Biochemist: The target is a ribonuclease T2 family protein from Medicago truncatula: MAAPRYHHLTRTDQWPPAACINSFRRCKHPIPKYFTLHGLWPSNRALPHPEWCTPPLFDPNEIVGLVSKLSVEWPNLFGADEILWRHQWEKHGSCTPFKEYDYFKLGIELMEEFNLTAILENNAIIPRVAPYRTQDISDAIEYSNLGVKPSLICVGVFLTEIKLCLDPLAQKYKVCPYLSKNCPNKLHLST

The starting binder is a nanobody: QVQLVESGGGLVQAGGSLRLSCAASGFTQRPPYSGWYRQAPGKEREFVAAIYWKKDLTYYADSVKGRFTISRDNAKNTVYLQMNSLKPEDTAVYYCAVHVQEDEEFFEYKQYWGQGTQVTVSS

Modelled complex:
Amino acid sequence: MAAPRYHHLTRTDQWPPAACINSFRRCKHPIPKYFTLHGLWPSNRALPHPEWCTPPLFDPNEIVGLVSKLSVEWPNLFGADEILWRHQWEKHGSCTPFKEYDYFKLGIELMEEFNLTAILENNAIIPRVAPYRTQDISDAIEYSNLGVKPSLICVGVFLTEIKLCLDPLAQKYKVCPYLSKNCPNKLHLST
Amino acid sequence: QVQLVESGGGLVQAGGSLRLSCAASGFTQRPPYSGWYRQAPGKEREFVAAIYWKKDLTYYADSVKGRFTISRDNAKNTVYLQMNSLKPEDTAVYYCAVHVQEDEEFFEYKQYWGQGTQVTVSS
Repeated sequence: MAAPRYHHLTRTDQWPPAACINSFRRCKHPIPKYFTLHGLWPSNRALPHPEWCTPPLFDPNEIVGLVSKLSVEWPNLFGADEILWRHQWEKHGSCTPFKEYDYFKLGIELMEEFNLTAILENNAIIPRVAPYRTQDISDAIEYSNLGVKPSLICVGVFLTEIKLCLDPLAQKYKVCPYLSKNCPNKLHLST
Repeated sequence: QVQLVESGGGLVQAGGSLRLSCAASGFTQRPPYSGWYRQAPGKEREFVAAIYWKKDLTYYADSVKGRFTISRDNAKNTVYLQMNSLKPEDTAVYYCAVHVQEDEEFFEYKQYWGQGTQVTVSS
């Protein structure tokens, strides 16, 4: 496997109810009430990040054996799942040293190893109308077995994404080079 | 190309009022979210108010609730912040922000900021 040409991997999980509120596109129902993977992105310390390193193009036959897990853990909220998987592979995964199958399998394994929904639930953080202190969300993740401070991404008051960074081959989590500060002191994990 | 232009800042006495405007242009769809933030010297930028595409869904920081009102005029693509009962602690540069989807498949998001407008509240 060739040496990676990027500084870290960014794991971006999304909160589907918030993603749906923040989009003009209609979400498929039922809307997942658990964090799903948005993408796993090769990233540099600063722009530009590597993108669109195709070929190789996306081949759905390579991931047939992963589809049942991918459709739960890495679904397209707005249309056919394959549209999201093609986009994520061709824009992002193609820039990693992983083969297509291993790239998607890695995403599943990262989600299952440190399941952000479960981590938050273990700290009594569940979707509700009333807000949470943003620090309580950050602490729940940092003081879990995951062990690193997350980057929390809000659109206004709604927690929409959580970003976690890993070394270029996804062997170890590390704090992202910068942490977003766009969440208010109190945020909503929407229902 | 998205542009956000804030206006309406200035110097005002404590207890007074100001109305900020944020005119948005250059996007193909109305932003699903618009918000106001502020930054005082030596402090980090903080959330002030948000308004969402859904009718009348608004949120406020605790420090401004009951004094500030966010609203919008969809025909003019303009968001307003009515600031009443101003305090010296409200002195800051006020920024508006929108969230724009850069990818036609809605897989990529970008937040745009205005250049800011200064609000100074004298005691």

Where do they meet?

Structural biologist: Numbering each chain sequentially, the binder's CDR1 and CDR3 contact target residues N22 to R25, and CDR3 also reaches target L84. All three CDRs gather around the target's hydrophobic V155 to F158 stretch, while framework D62 pairs with target K186. These structures are computed, and every effect I describe rests on a prediction rather than a measurement.

Biochemist: The first trial is Y33->R, in CDR1. Stronger or weaker binding?

Structural biologist: Far weaker, as predicted. Y33 rests against target V155 and G156, and with arginine no reliable pose emerges. A charge probably suits that nonpolar patch poorly. The starting design remains our reference, the best so far.

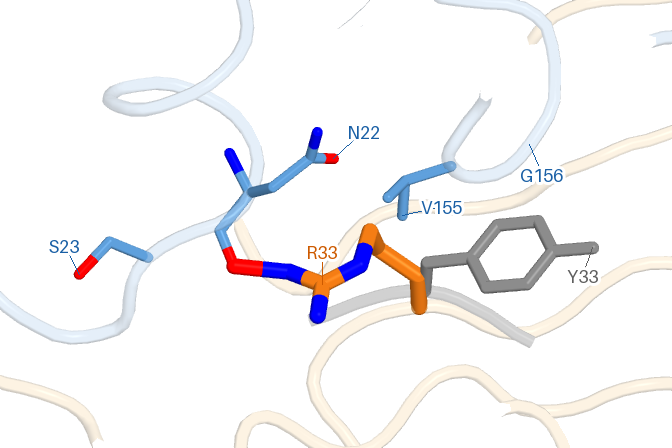
Y33->R near target V155 and G156, with the old side chain gray, the new one orange and target residues blue. The close-ups each come from a single predicted structure, whose polar contacts are dashed; the discussion ignores those that don't recur across predictions.

Biochemist: Any binding benefit from Y52->E/L57->F/Y59->E, in CDR2?

Structural biologist: None. It's a large predicted liability, with no dependable pose. In the reference, Y52 hydrogen-bonds to the backbone of target V155 and V157, both tyrosines cover target V157 and F158, and L57 grazes that F158. Carboxylates seem poor partners for this surface, though the mutations aren't separated.

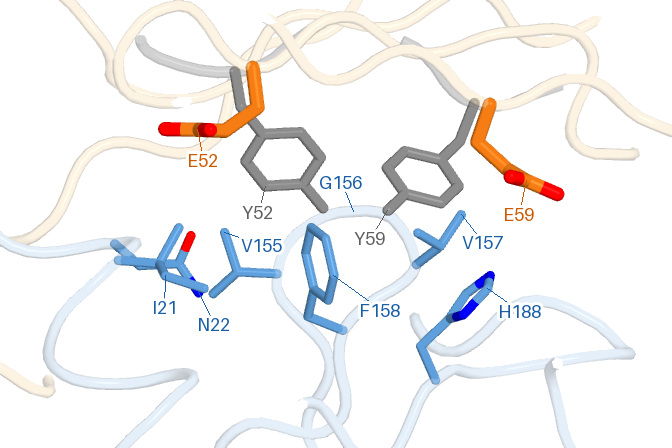
Y52->E and Y59->E beside target V155, V157, F158 and H188.

Biochemist: Is binding lower or higher after Y59->I/E104->P?

Structural biologist: Lower, in the prediction. I59 keeps target V157 but loses F158 and H188, and binder Y52 stops packing against V157. In CDR3, P104 gains a backbone hydrogen bond to target R25. Losing the ring's reach may outweigh that gain, although the proline could carry its own cost.

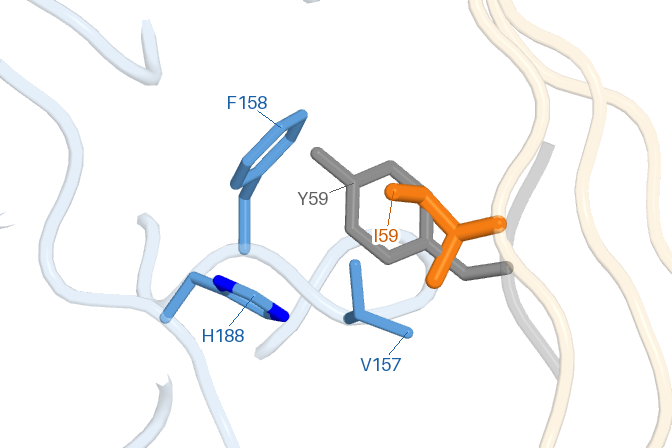
Y59->I with target V157, F158 and H188.

Biochemist: Pick the word for Y52->V: stronger or weaker?

Structural biologist: Weaker, by a wide predicted margin, and the binder can't be placed with confidence. Valine is still hydrophobic, so that property alone seems insufficient. It lacks the tyrosine's length and hydroxyl, which probably let one side chain both cover target F158 and bond to the nearby backbone.

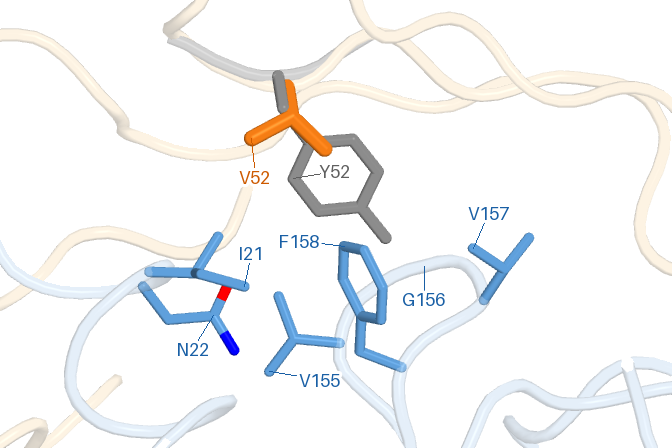
Y52->V laid onto the earlier design's pose, near target V155, V157 and F158.

Biochemist: Does Q29->H/R30->P/F107->P bring any benefit?

Structural biologist: Yes, a predicted benefit, and this becomes the reference. In CDR1, H29 lies against target F24 as glutamine did, while P30 gives up a faint contact there. In CDR3, P107 leaves target L84, but binder F106 takes it over and also reaches target N76. Binder Q101 gains a hydrogen bond to the backbone of target F24. Neither proline holds a steady contact, so they may help by shaping the loops, but no single mutation can be credited.

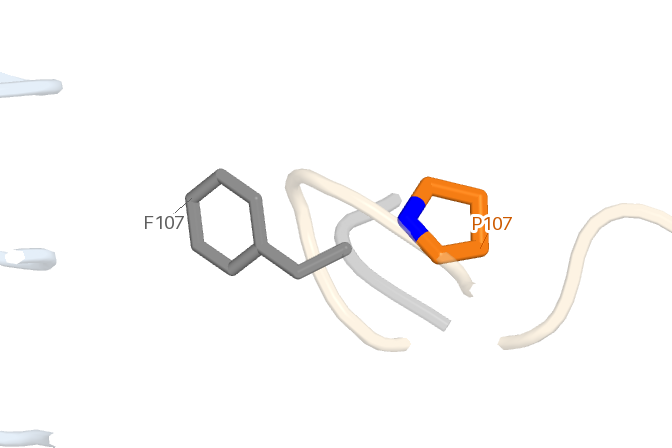
F107->P, with the old binder laid onto the new pose and no target residue close enough to draw.

Biochemist: After E104->D/E105->Q in CDR3, is binding lower or higher?

Structural biologist: Higher, as modelled, so both carry forward. The shorter D104 loses a salt bridge to target K91 and only brushes the surface. Position 105, previously a marginal contact, now bonds through its backbone to target R25. Since that bond doesn't use the side chain, the pair may help by changing how the loop sits.

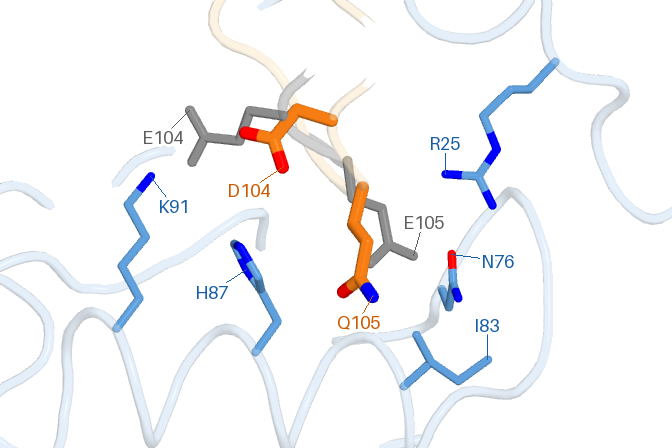
E104->D/E105->Q among target R25, H87 and K91.

Biochemist: Would you call the Y33->V variant stronger or weaker?

Structural biologist: Much weaker, by prediction. Valine retains target V155 but no longer reaches G156. Binder H99 and Q101 also lose their hydrogen bonds to the target backbone at N22 and F24, suggesting that the ring helps position CDR3 in this design.

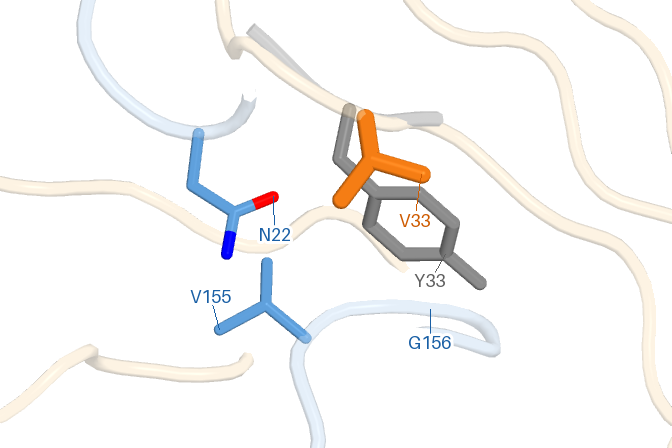
Y33->V beside target N22, V155 and G156.

Biochemist: Is anything gained from P32->V, in CDR1?

Structural biologist: No, it's a large computed loss. Proline sits against target N22 and S23, whereas valine meets N22 and F24. Binder Y52 and Y109 gain some packing, but binder K54 and H99 lose hydrogen bonds to the target backbone at R25 and N22. Those losses may contribute.

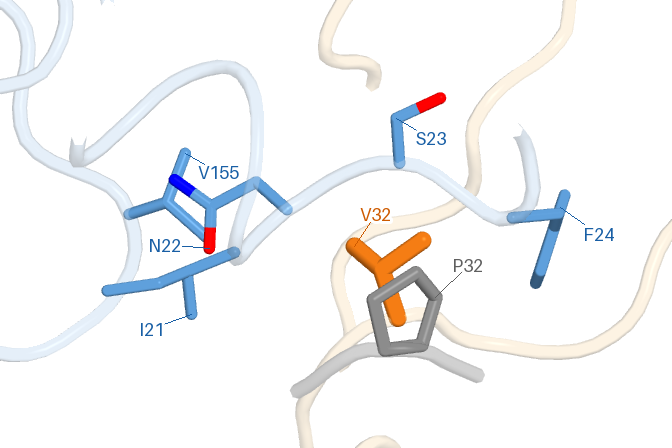
P32->V near target N22, S23 and F24.

Biochemist: Does H29->F/Y33->S/Q101->L lower binding or raise it?

Structural biologist: Neither; predicted binding is essentially the same, and the reference stays. F29 keeps target F24, and S33 keeps V155 but loses G156. In CDR3, L101 still touches target F24 but cannot make glutamine's hydrogen bonds. Binder H99 trades its bond to the target backbone at N22 for bonds at C154 and G156, which might compensate. So Y33 is replaceable in at least this combination.

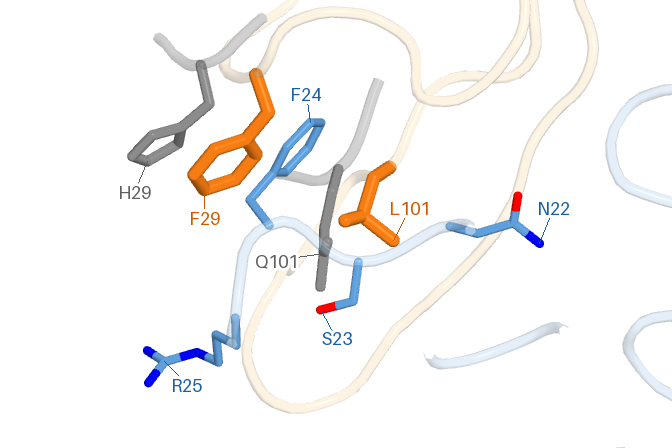
H29->F and Q101->L around target S23 and F24.

Biochemist: Stronger or weaker with Q111->L, near the end of CDR3?

Structural biologist: Stronger, in the model, making this the new reference. Glutamine only skims target C154, V155 and G156, while leucine settles against target N182. Binder Q105 also gains packing with target R25. Exchanging a loosely engaged polar group for a packed side chain plausibly explains the gain.

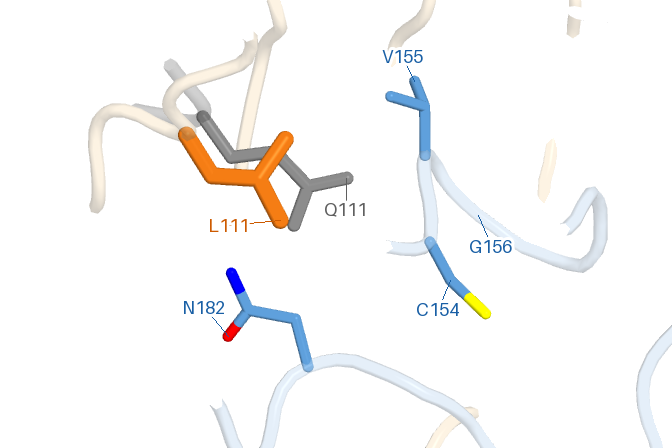
Q111->L with target C154, V155, G156 and N182.

Biochemist: Any benefit from Q101->L alone?

Structural biologist: None. It's a predicted liability. Glutamine packs against target S23 and F24, hydrogen-bonding to the serine and to the phenylalanine's backbone. Leucine merely grazes target N22. Binder P32 and W53 pick up contact with F24, but that apparently doesn't replace the polar fit.

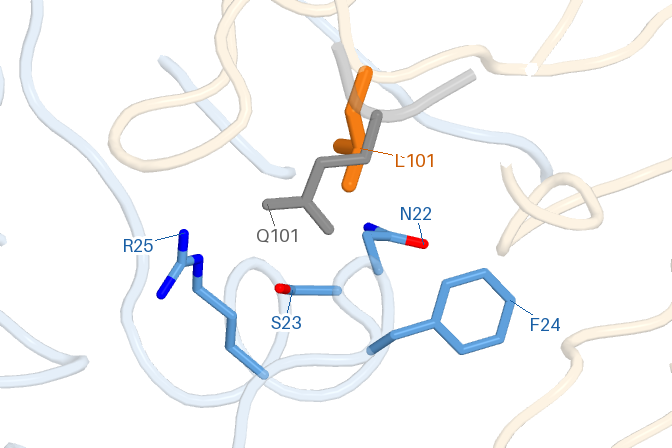
Q101->L beside target N22, S23 and F24.

Biochemist: With L111 now in place, is binding lower or higher after P32->V?

Structural biologist: Neither; it's predicted to be about equal, so proline stays. Valine again swaps target S23 for F24, and binder H99 again loses its bond to target N22. This time binder K54 doesn't lose its bond to target R25, which may matter. The two references differ only at position 111, so a mutation's cost can depend on another loop.

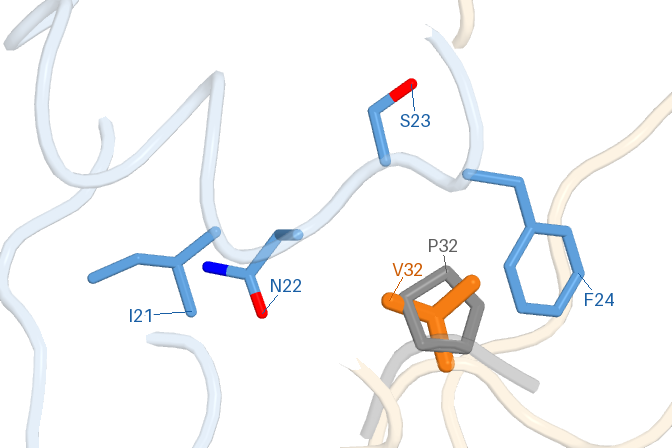
P32->V with target I21, N22, S23 and F24.

Biochemist: Which describes Y52->R, stronger or weaker?

Structural biologist: Far weaker, as computed. Tyrosine bridges the two target segments, touching I21 and F158 while bonding to the backbone of V155 and V157. Arginine bonds to the I21 backbone instead, and the pose shifts. New framework contacts appear, but binder K54 loses target C20 and I21. The tyrosine probably helps set the binder's orientation.

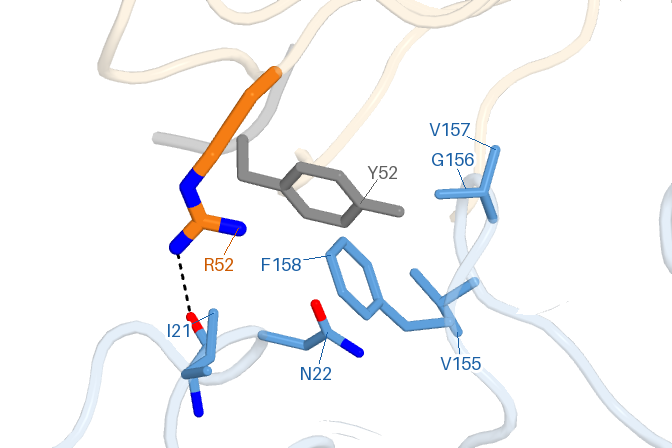
Y52->R among target I21, V155, V157 and F158.

Biochemist: Does binding benefit from D56->G/Q101->L?

Structural biologist: No, it's expected to suffer. Position 56, in CDR2, has no consistent target contact either way. L101 stays against target S23 and F24 but without the hydrogen bonds, and binder H99 loses target N22. As with the leucine alone, the missing polar contacts are a likely cause.

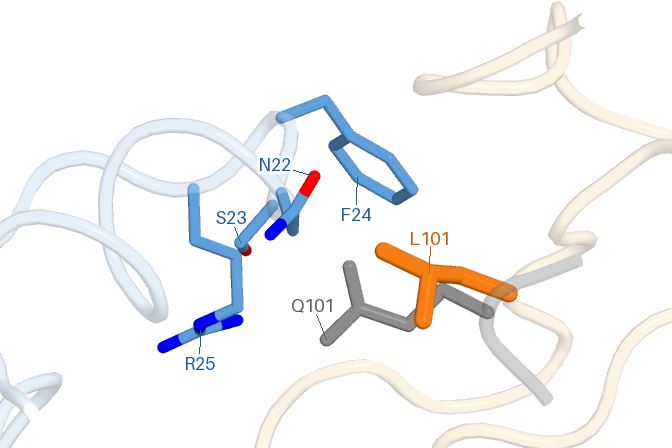
Q101->L near target S23, F24 and R25.

Biochemist: Lower or higher after Y33->V/Q101->L?

Structural biologist: Predicted binding is lower. V33 keeps both target V155 and G156 here, but L101 only brushes target N22 to F24. Binder K54 and H99 lose bonds to the target backbone, which a new salt bridge from binder D104 to target R25 apparently cannot offset. The contacts don't clearly explain why this costs less than Y33->V did earlier.

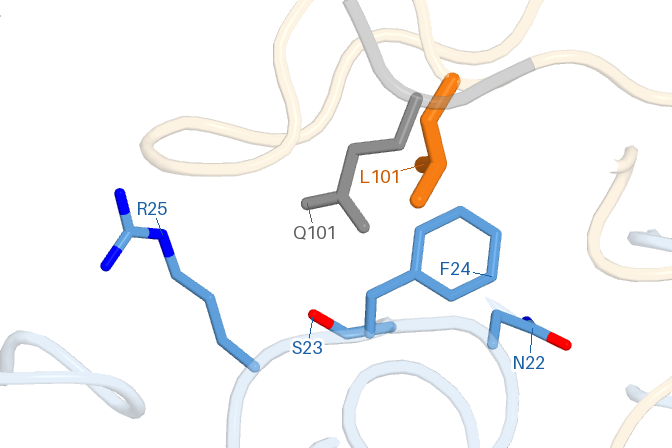
Q101->L alongside target N22, S23, F24 and R25.

Biochemist: And Y52->R/E108->D/Y109->D: stronger or weaker?

Structural biologist: Much weaker in the prediction, with no trustworthy pose. In the reference's CDR3, E108 rests on target W41, and Y109 spans target A19, N22, V155, T160 and E161. Aspartate at 109 would remove that broad ring and put a negative charge near E161. But Y52->R is very damaging alone, so the other mutations' share is unknown.

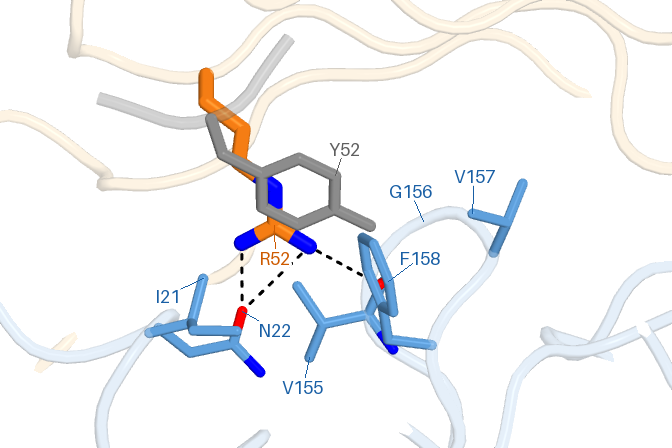
Y52->R near target I21, N22, V157 and F158.

Biochemist: Which design comes out best overall?

Structural biologist: The one carrying Q29->H/R30->P/E104->D/E105->Q/F107->P/Q111->L. It has a confidently modelled interface and is predicted to bind far better than the start: QVQLVESGGGLVQAGGSLRLSCAASGFTHPPPYSGWYRQAPGKEREFVAAIYWKKDLTYYADSVKGRFTISRDNAKNTVYLQMNSLKPEDTAVYYCAVHVQEDDQFPEYKLYWGQGTQVTVSS

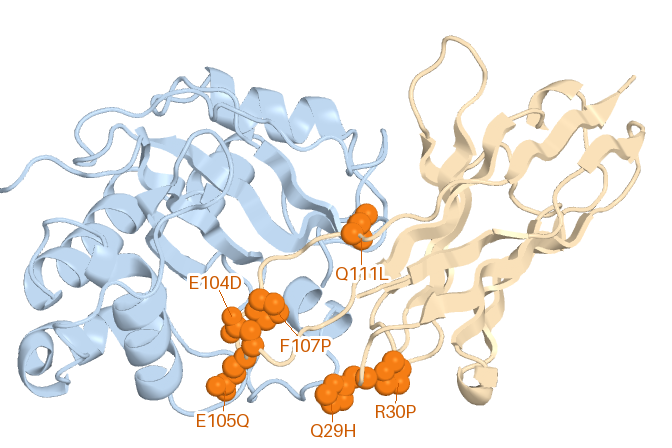
The whole final complex, with the target pale blue, the binder pale orange and side chains that differ from the start as orange spheres.

Biochemist: So what does this target want from a binder?

Structural biologist: The predictions favor aromatic side chains against the target's V155 to F158 stretch. Binder Y52 is the clearest case, combining packing with hydrogen bonds to the target backbone. Y59 and Y33 also look worth keeping, though the first is only changed alongside other mutations and the second tolerates serine in one combination.

Along target C20 to R25, they favor hydrogen-bonding partners such as binder K54, H99 and Q101. They also favor leucine at binder position 111 and, as groups, H29/P30/P107 and D104/Q105. Binder F106 and Y109 supply broad aromatic contacts in the final model, though neither is tested alone.

They argue against shrinking binder Y52, putting charges at 33 or 52, and trading Q101's hydrogen bonds for plain hydrophobic contact. Proline is the safer choice at 32, where valine ranges from harmless to very costly depending on the rest of the binder.